Nanobody design against a CARD domain-containing protein

Target, a CARD domain-containing protein from Bilateria: MDEKHKELLELHRSKFVRAIDVDRIYSILKSADVLSDDDISTINSQTSKTAKVEKLLDILPSKGMLAFQNLCHALETTYPHLLTLMFLGGNHKNATVATLTI

Starting nanobody, numbered sequentially along the chain: QVQLVESGGGLVRTGGSLRLSCAASGSSSSIFLTKWYRQAPGLQREWIATIFSPILKLYASSVEGRFTGSRENEETVYLYLNNLEPEDTAVYYCEVLIFPHLEDYWGQGTQVTVSS

Modelled complex:
Amino acid sequence: MDEKHKELLELHRSKFVRAIDVDRIYSILKSADVLSDDDISTINSQTSKTAKVEKLLDILPSKGMLAFQNLCHALETTYPHLLTLMFLGGNHKNATVATLTI
Amino acid sequence: QVQLVESGGGLVRTGGSLRLSCAASGSSSSIFLTKWYRQAPGLQREWIATIFSPILKLYASSVEGRFTGSRENEETVYLYLNNLEPEDTAVYYCEVLIFPHLEDYWGQGTQVTVSS
């Protein structure tokens, strides 16, 4: 994983830990070959929802150059506000409108 | 090397419509997100839209409901400008972030002029 992407994940780690349910994103990350069945088993062995997200975030940096791109794809449909936080930050606080189109 | 080509600007009457395009050429890169800005003469550049995906789009209140961003494919994005007013007269810019390194690229700008 690119060092800039690792830094961006670390900057927002607490927000991810509080918001993400790993079960909502497993299928996307597995279909993209970011997570193996063994990885999912390791994450699921954690005792709490937040501990599962912590373990996911510990594993992801080792999953190659496309791990961050595929995480972003998974968040698009599940936790779009986390993408907004990562890439717009506080500079757009007063002008945000989300529009859903399928 | 990625290069951006902006097009679709021009002169239009009040109430008219335009379609701006921003096309990346070069390596087999995937656009992660597109930001649109505009700059009227003597004013600061204004953010107007961010397009993450077909289902996640953000607009400035000044253009919400009139402007619509979309992505044609991994290399080409559009901004549809509807119900244009003289106050929309500006140079319009696209900025794209491209995977995997989130490299930032800017277009040269396209002039939009709305006559009364």

All structures and effects on binding described here were computational predictions, not measurements.

1. The first candidate made the changes F52I/L56F/L58K in the nanobody's CDR2. The starting design, serving as the parent sequence, could not be placed reliably on the target, so the old residues had no known contacts. The changes seemed unfavorable to predicted binding and were dropped. The candidate could not be placed either, leaving the result unexplained.

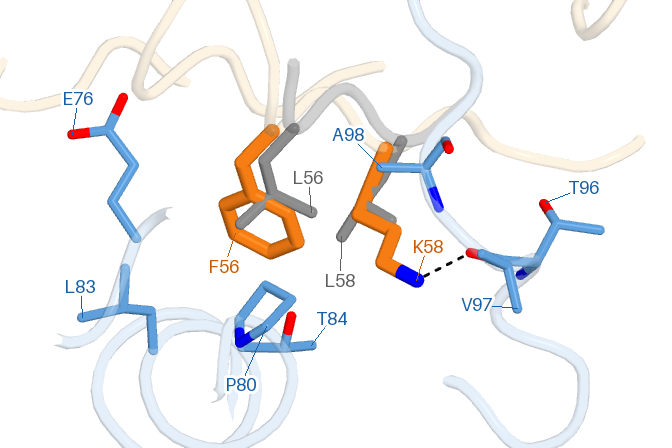
L56F/L58K near target Glu76, Pro80, Thr84 and Val97, with old side chains in gray, new ones in orange and target residues in blue. Here and below, any dashes link polar atoms that lie close in one sampled model; only those that persist from model to model count as bonds in the text.

2. F32V/L58V shortened two hydrophobic side chains, in CDR1 and CDR2, whose partners were likewise unknown. According to the model, the pair likely diminished binding, and it was not kept. No dependable binding geometry emerged to show why.

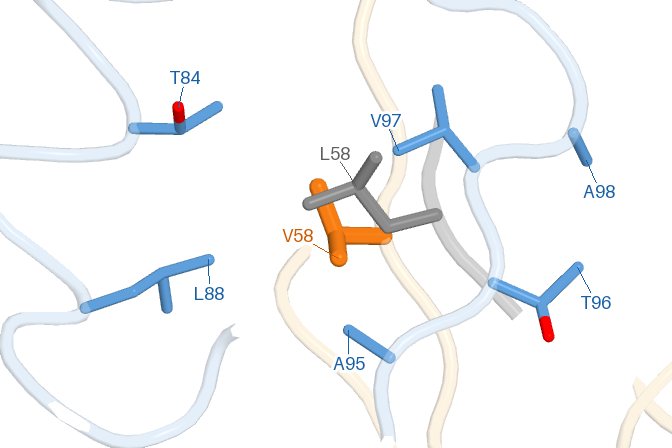
L58V with target Thr84, Leu88 and Ala95 to Ala98.

3. F52V/L58F/Y59R rearranged the aromatic rings of CDR2 and added a positive charge, again at positions without known contacts. The model suggested lower affinity than before, so the parent sequence stayed. The placement remained too uncertain to interpret.

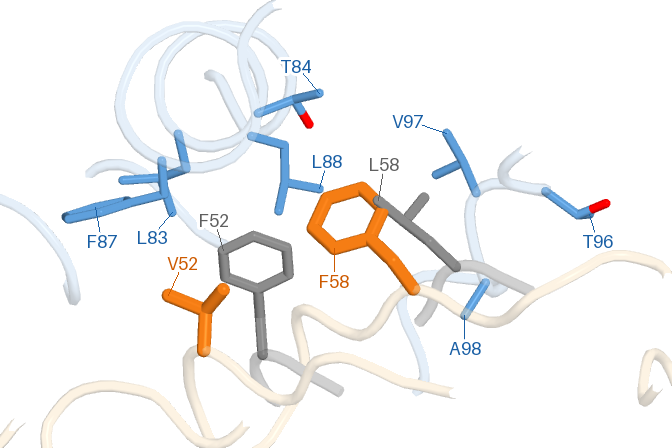
F52V/L58F with target Leu83, Thr84, Phe87, Leu88 and Val97.

4. K57T/F99L/H101E replaced one CDR2 and two CDR3 residues, none with an established partner. Predicted recognition of the target was about equal to that of the parent sequence, which was retained. Nanobody Leu99 rested against target Gln69, while Thr57 only grazed target Ala98 to Leu100 and Glu101 grazed target Lys4. Such light contacts presumably added little.

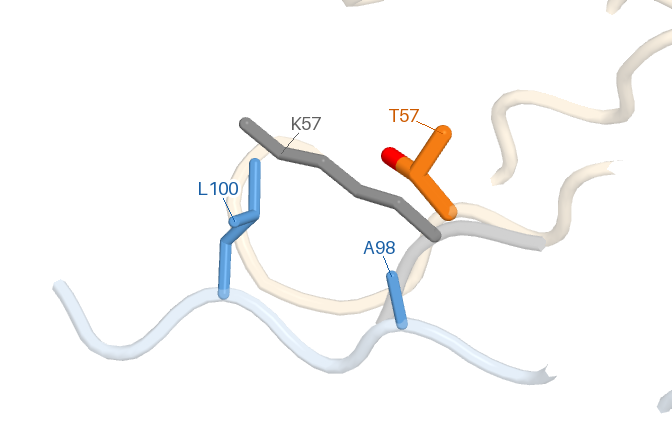
K57T with target Ala98 and Leu100.

5. I55R/Y59R/F99W put two arginines into CDR2 and a larger ring into CDR3, replacing residues whose contacts were unresolved. This candidate was expected to bind more tightly, and it became the parent sequence. Arg55 lay against target Thr101, Arg59 against target Ala98, and Trp99 against Gln69 and Cys72 in a target helix. The broad indole may have helped anchor CDR3, although no single change could be credited.

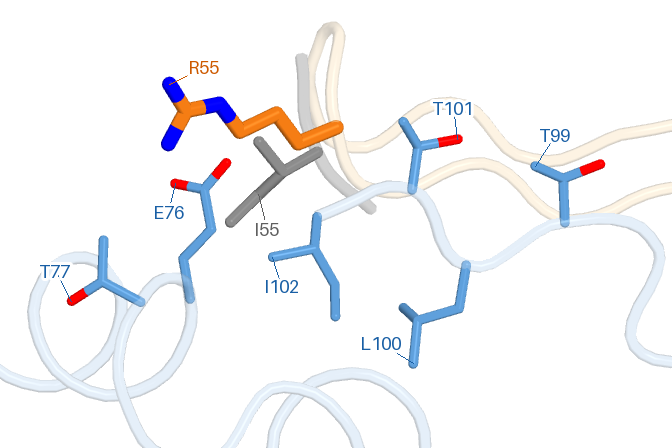
I55R with target Glu76, Thr77 and Thr99 to Ile102.

6. S53E replaced a CDR2 serine that hydrogen-bonded to target Glu76. In the parent sequence, this change appeared unfavorable to computed binding and was discarded. The nanobody no longer had a reliable placement. A serine hydroxyl can donate a hydrogen bond to a carboxylate, whereas glutamate probably removed that bond and brought two negative charges together.

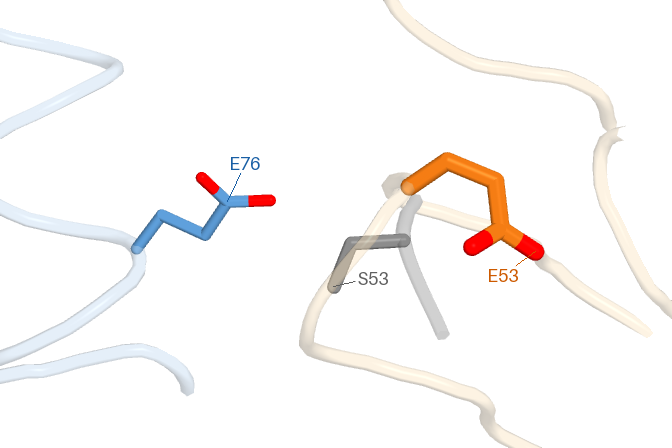
S53E with target Glu76.

7. L58V/H101G altered Leu58, which touched target Thr84 and Leu88, and His101, which had a backbone hydrogen bond to target His5. From what the model said, the pair likely had no real effect on binding, and it was not adopted. Val58 kept both partners and added target Val97, and nanobody Ser61 gained a hydrogen bond to the backbone of target Asn94. However, Gly101 only brushed target His5 and Gln69, and nanobody Thr50 and Leu102 lost contact with target Leu88 and Phe87, respectively. Gains and losses may have cancelled.

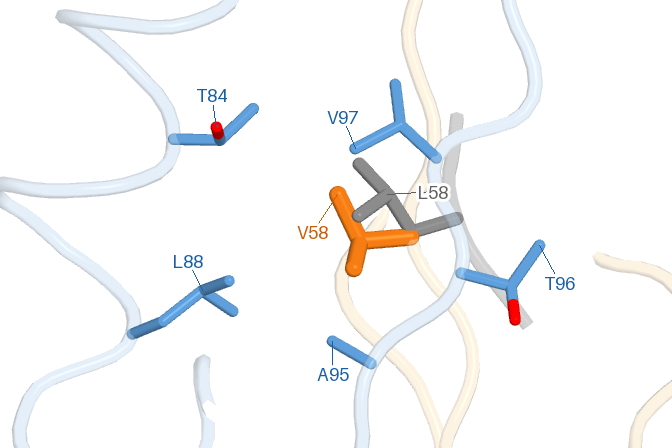
L58V with target Thr84, Leu88 and Ala95 to Val97.

8. F32W/L97R/W99D changed a hydrophobic cluster: Phe32 touched target Cys72 and Phe87, Leu97 touched the same Phe87, and Trp99 touched target Gln69 and Cys72. The model put affinity far lower than before, and the changes were rejected. No trustworthy placement remained. Burying two charges against a largely nonpolar patch was probably costly, and the bulkier Trp32 may have added crowding.

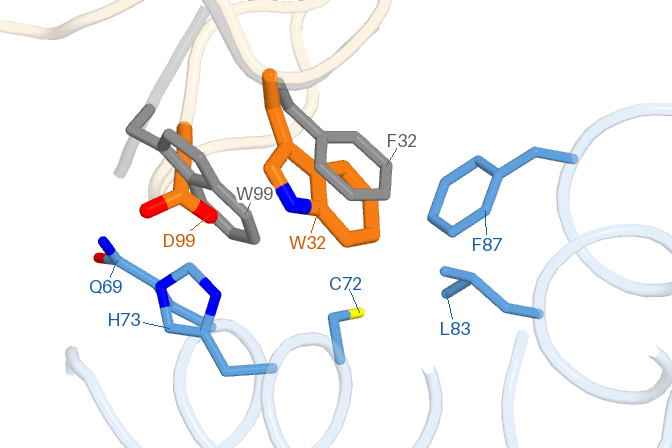
F32W/W99D laid onto the parent's pose, with target Gln69, Cys72, His73, Leu83 and Phe87.

9. L58V/P100A/D104Y shortened Leu58 at its contact with target Thr84 and Leu88 and altered two CDR3 residues. Pro100 had only skimmed target His5, Leu66 and Gln69, and Asp104 had no steady partner. Predicted recognition was greatly improved, making this the parent sequence. Val58 kept its helix contacts and reached target Ala95, Ala100 grazed target Asp2, and Tyr104 made no lasting contact. Nanobody Trp47, Arg55 and Leu56 gained contacts with target Asn91, Leu100 and Glu76, respectively, while some others, including the bond from His101 to target His5, disappeared. Since L58V had brought no net gain in candidate 7, the CDR3 changes probably mattered, perhaps because removing proline let the loop settle differently.

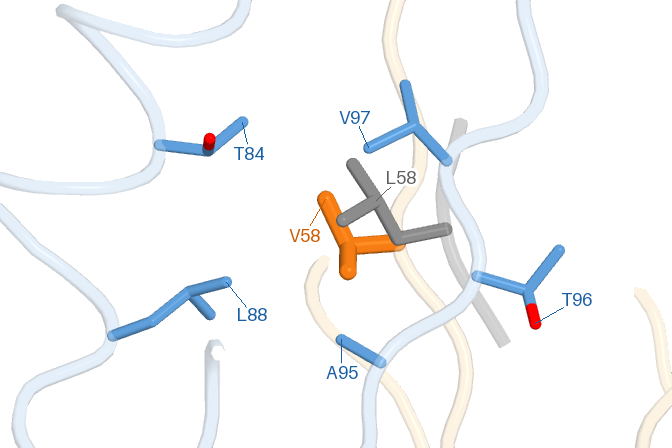
L58V with target Thr84, Leu88, Ala95, Thr96 and Val97.

10. F52Y/R59K/H101Y changed three interface residues. Phe52 sat against target Leu83, Thr84 and Phe87, Arg59 paired its backbone with that of target Thr96, and His101 hydrogen-bonded to target Asp2. The candidate was predicted to bind far less tightly and was set aside. It could not be positioned with confidence. A hydroxyl in the hydrophobic site of Phe52, or the loss of histidine's bonding, could have been responsible.

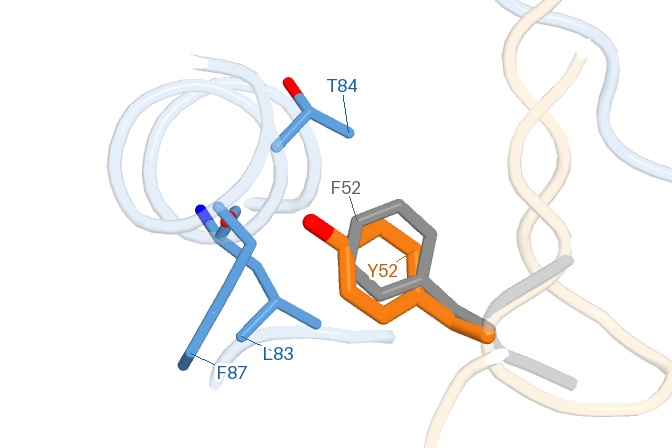
F52Y laid onto the parent's pose, with target Leu83, Thr84 and Phe87.

11. T50M/R55D/L102Y replaced Thr50, which touched target Leu88; Arg55, which shared a backbone hydrogen bond with target Leu100; and Leu102, which lay against target Lys4, His5 and Leu8. The set seemed strongly unfavorable to modelled binding and was dropped. Met50 added contact with target Phe87, but Asp55 lost the backbone bond and Tyr102 retained only target His5. Nanobody Leu56, Leu97 and Trp99 also lost interactions. Aspartate may have been repelled by nearby target Glu76, and tyrosine may have fitted the leucine's site poorly.

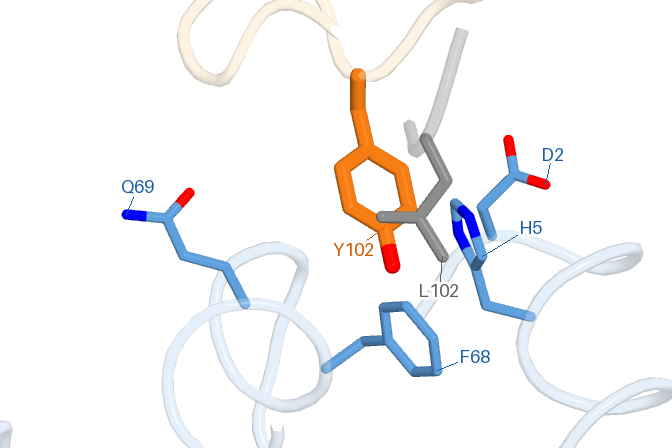
L102Y with target Asp2, His5, Phe68 and Gln69, the parent nanobody laid onto the new pose.

12. P54E/K57I changed Pro54, which lightly touched target Leu100, and Lys57, whose backbone paired with that of target Ala98. According to the model, the pair likely enhanced binding, and it entered the parent sequence. Glu54 and Ile57 made the same contacts as their predecessors, and a few were lost elsewhere, so contacts did not explain the gain. One possibility is that β-branched isoleucine favored the extended backbone needed to pair with the target's strand.

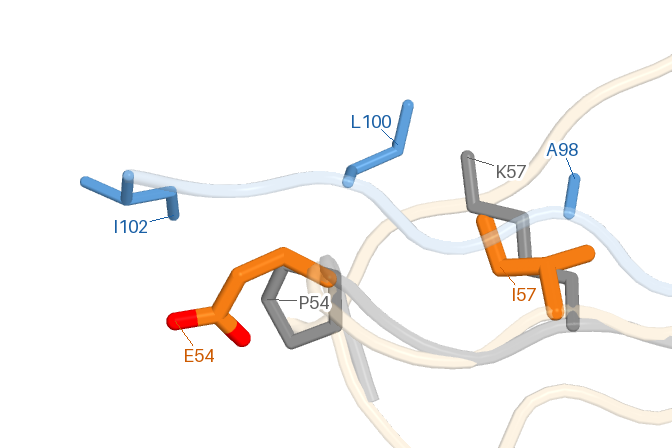
P54E/K57I with target Ala98, Leu100 and Ile102.

13. F32Y/L56D/R59Q altered Phe32, beside target Cys72 and Phe87; Leu56, against target Glu76, Pro80 and Thr84; and Arg59, paired with target Thr96. The model suggested much lower affinity, and the parent sequence stood. Gln59 kept the backbone bond, but the nanobody shifted: Tyr32 met target Leu83 and Phe87, and Asp56 merely brushed target Thr99. Nanobody Phe52 left target Leu83 and Phe87 for Leu88, and Ser53 lost its bond to target Glu76. A plausible cause was exchanging a hydrophobic anchor at position 56 for an acid near that glutamate.

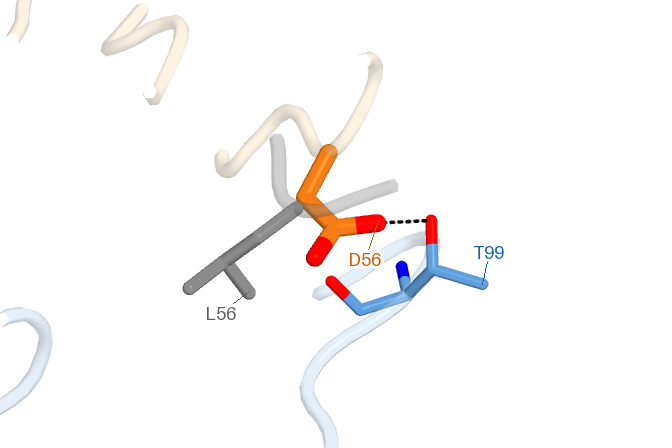
L56D with target Thr99, the parent nanobody laid onto the new pose.

14. F32I/F52Q/L56W replaced Phe32 and Leu56, with the contacts just described, and Phe52, which covered target Leu83, Thr84 and Phe87. Computed recognition was far poorer than in the parent sequence, which was kept. Ile32 touched target Leu83, Gln52 touched target Pro80 and hydrogen-bonded to Thr84, and Trp56 lay against target His81, Thr84 and Leu100. None of them engaged target Phe87, and target Glu76 lost both its hydrogen bond with nanobody Ser53 and its salt bridge with Arg55. The new interactions apparently could not repay those losses.

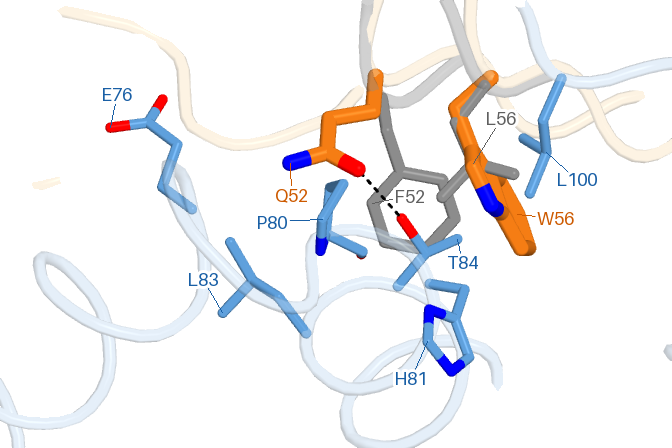
F52Q/L56W with target Glu76, Pro80, His81, Thr84 and Leu100, the parent nanobody laid onto the new pose.

15. F32V alone removed the ring that touched target Cys72 and Phe87. The candidate was expected to bind more tightly and became the parent sequence. Val32 still met target Phe87, and nanobody Phe52 gained target Leu88, though His101 packed less against target Asp2. The smaller residue may have let its neighbors seat better. F32V/L58V had lowered predicted binding in the starting design, so the benefit apparently depended on the surrounding sequence.

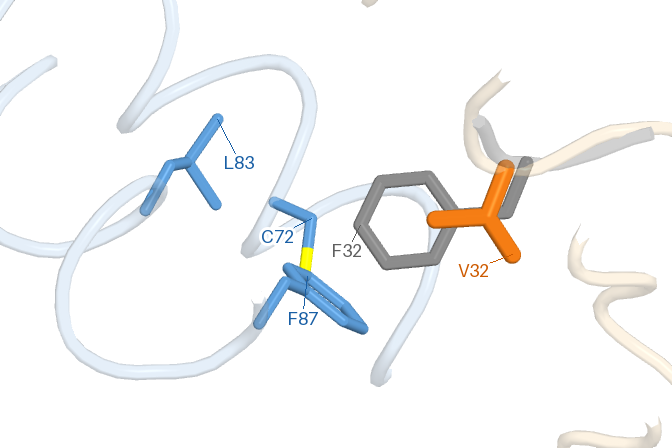
F32V with target Cys72, Leu83 and Phe87.

16. L102V shortened the CDR3 leucine lying against target Lys4, His5 and Leu8. The change seemed unfavorable to predicted binding and was not kept. Val102 held target Lys4 and Leu8 but lost His5. Leucine probably had the right reach and shape to span this helix, which neither valine nor the earlier tyrosine did.

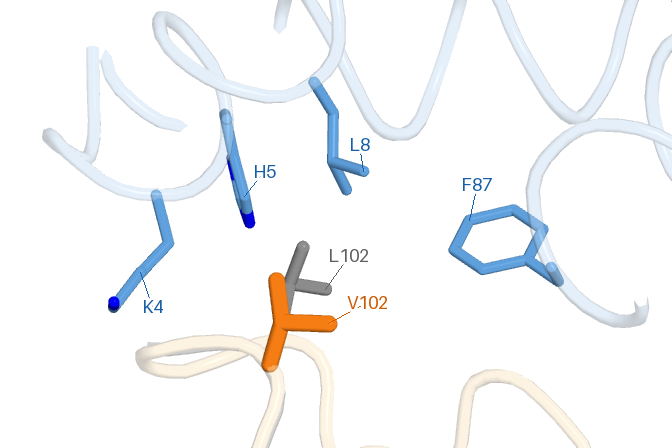
L102V with target Lys4, His5, Leu8 and Phe87.

17. V58N put a polar amide where valine touched target Leu88 and Val97. From what the model said, it likely diminished binding greatly, and it was rejected. Asn58 made only glancing contacts. The backbone bonds from nanobody Arg55 and Ile57 to target Leu100 and Ala98 vanished, and Leu56 left target Thr84. Valine probably acted as a hydrophobic wedge between the target's helix and strand, holding the neighboring backbone in place.

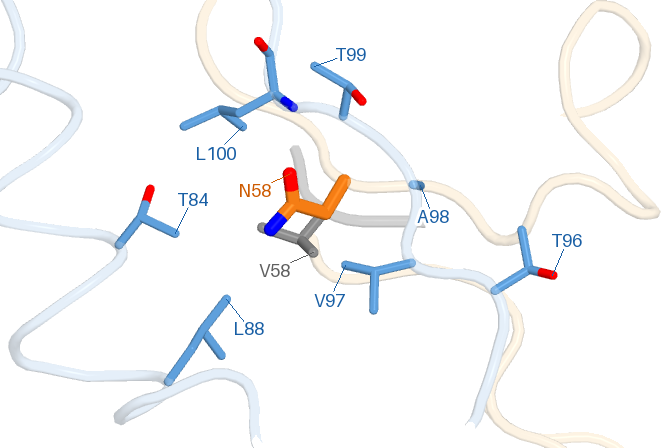
V58N with target Thr84, Leu88 and Thr96 to Leu100.

The best design overall was candidate 15, carrying F32V/P54E/I55R/K57I/L58V/Y59R/F99W/P100A/D104Y. It had a confidently modelled interface and far better predicted binding than the start.

Final sequence: QVQLVESGGGLVRTGGSLRLSCAASGSSSSIVLTKWYRQAPGLQREWIATIFSERLIVRASSVEGRFTGSRENEETVYLYLNNLEPEDTAVYYCEVLIWAHLEYYWGQGTQVTVSS

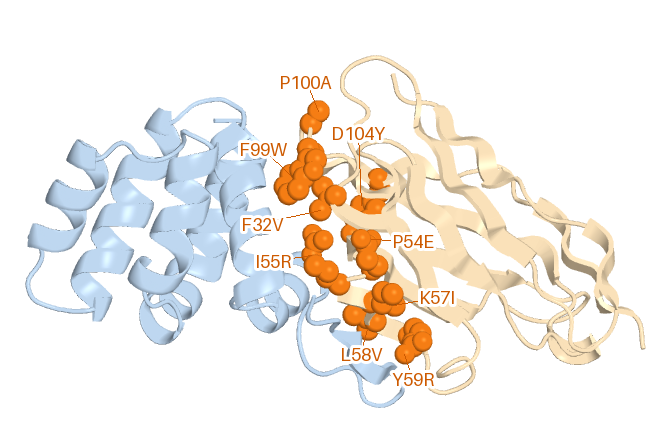
The final complex, with the target in pale blue, the nanobody in pale orange and side chains that differ from the start as orange spheres.

The predictions favored a binder that covered the target's hydrophobic helical surface around Leu83, Phe87 and Leu88. Nanobody Val32, Leu33, Phe52, Leu97 and Trp99 surrounded target Phe87, with Leu56 and Val58 extending the patch. The preferred arrangement had small hydrophobic side chains at 32 and 58, aromatic rings at 52 and 99, and leucine at 56 and 97.

They also favored an extended backbone at nanobody positions 55, 57, 59 and 61, pairing with target Leu100, Ala98, Thr96 and Asn94. Target Glu76 was best met by a small hydrogen-bond donor at 53 and a positive charge at 55, and the target's N-terminal end by histidine at 101 and leucine at 102. Single changes argued against an acid at 53, a polar residue at 58 and a shorter side chain at 102. Less certainly, because they came in combinations, the predictions disfavored acids at 55, 56 and 99, a charge at 97 and polar groups at 52.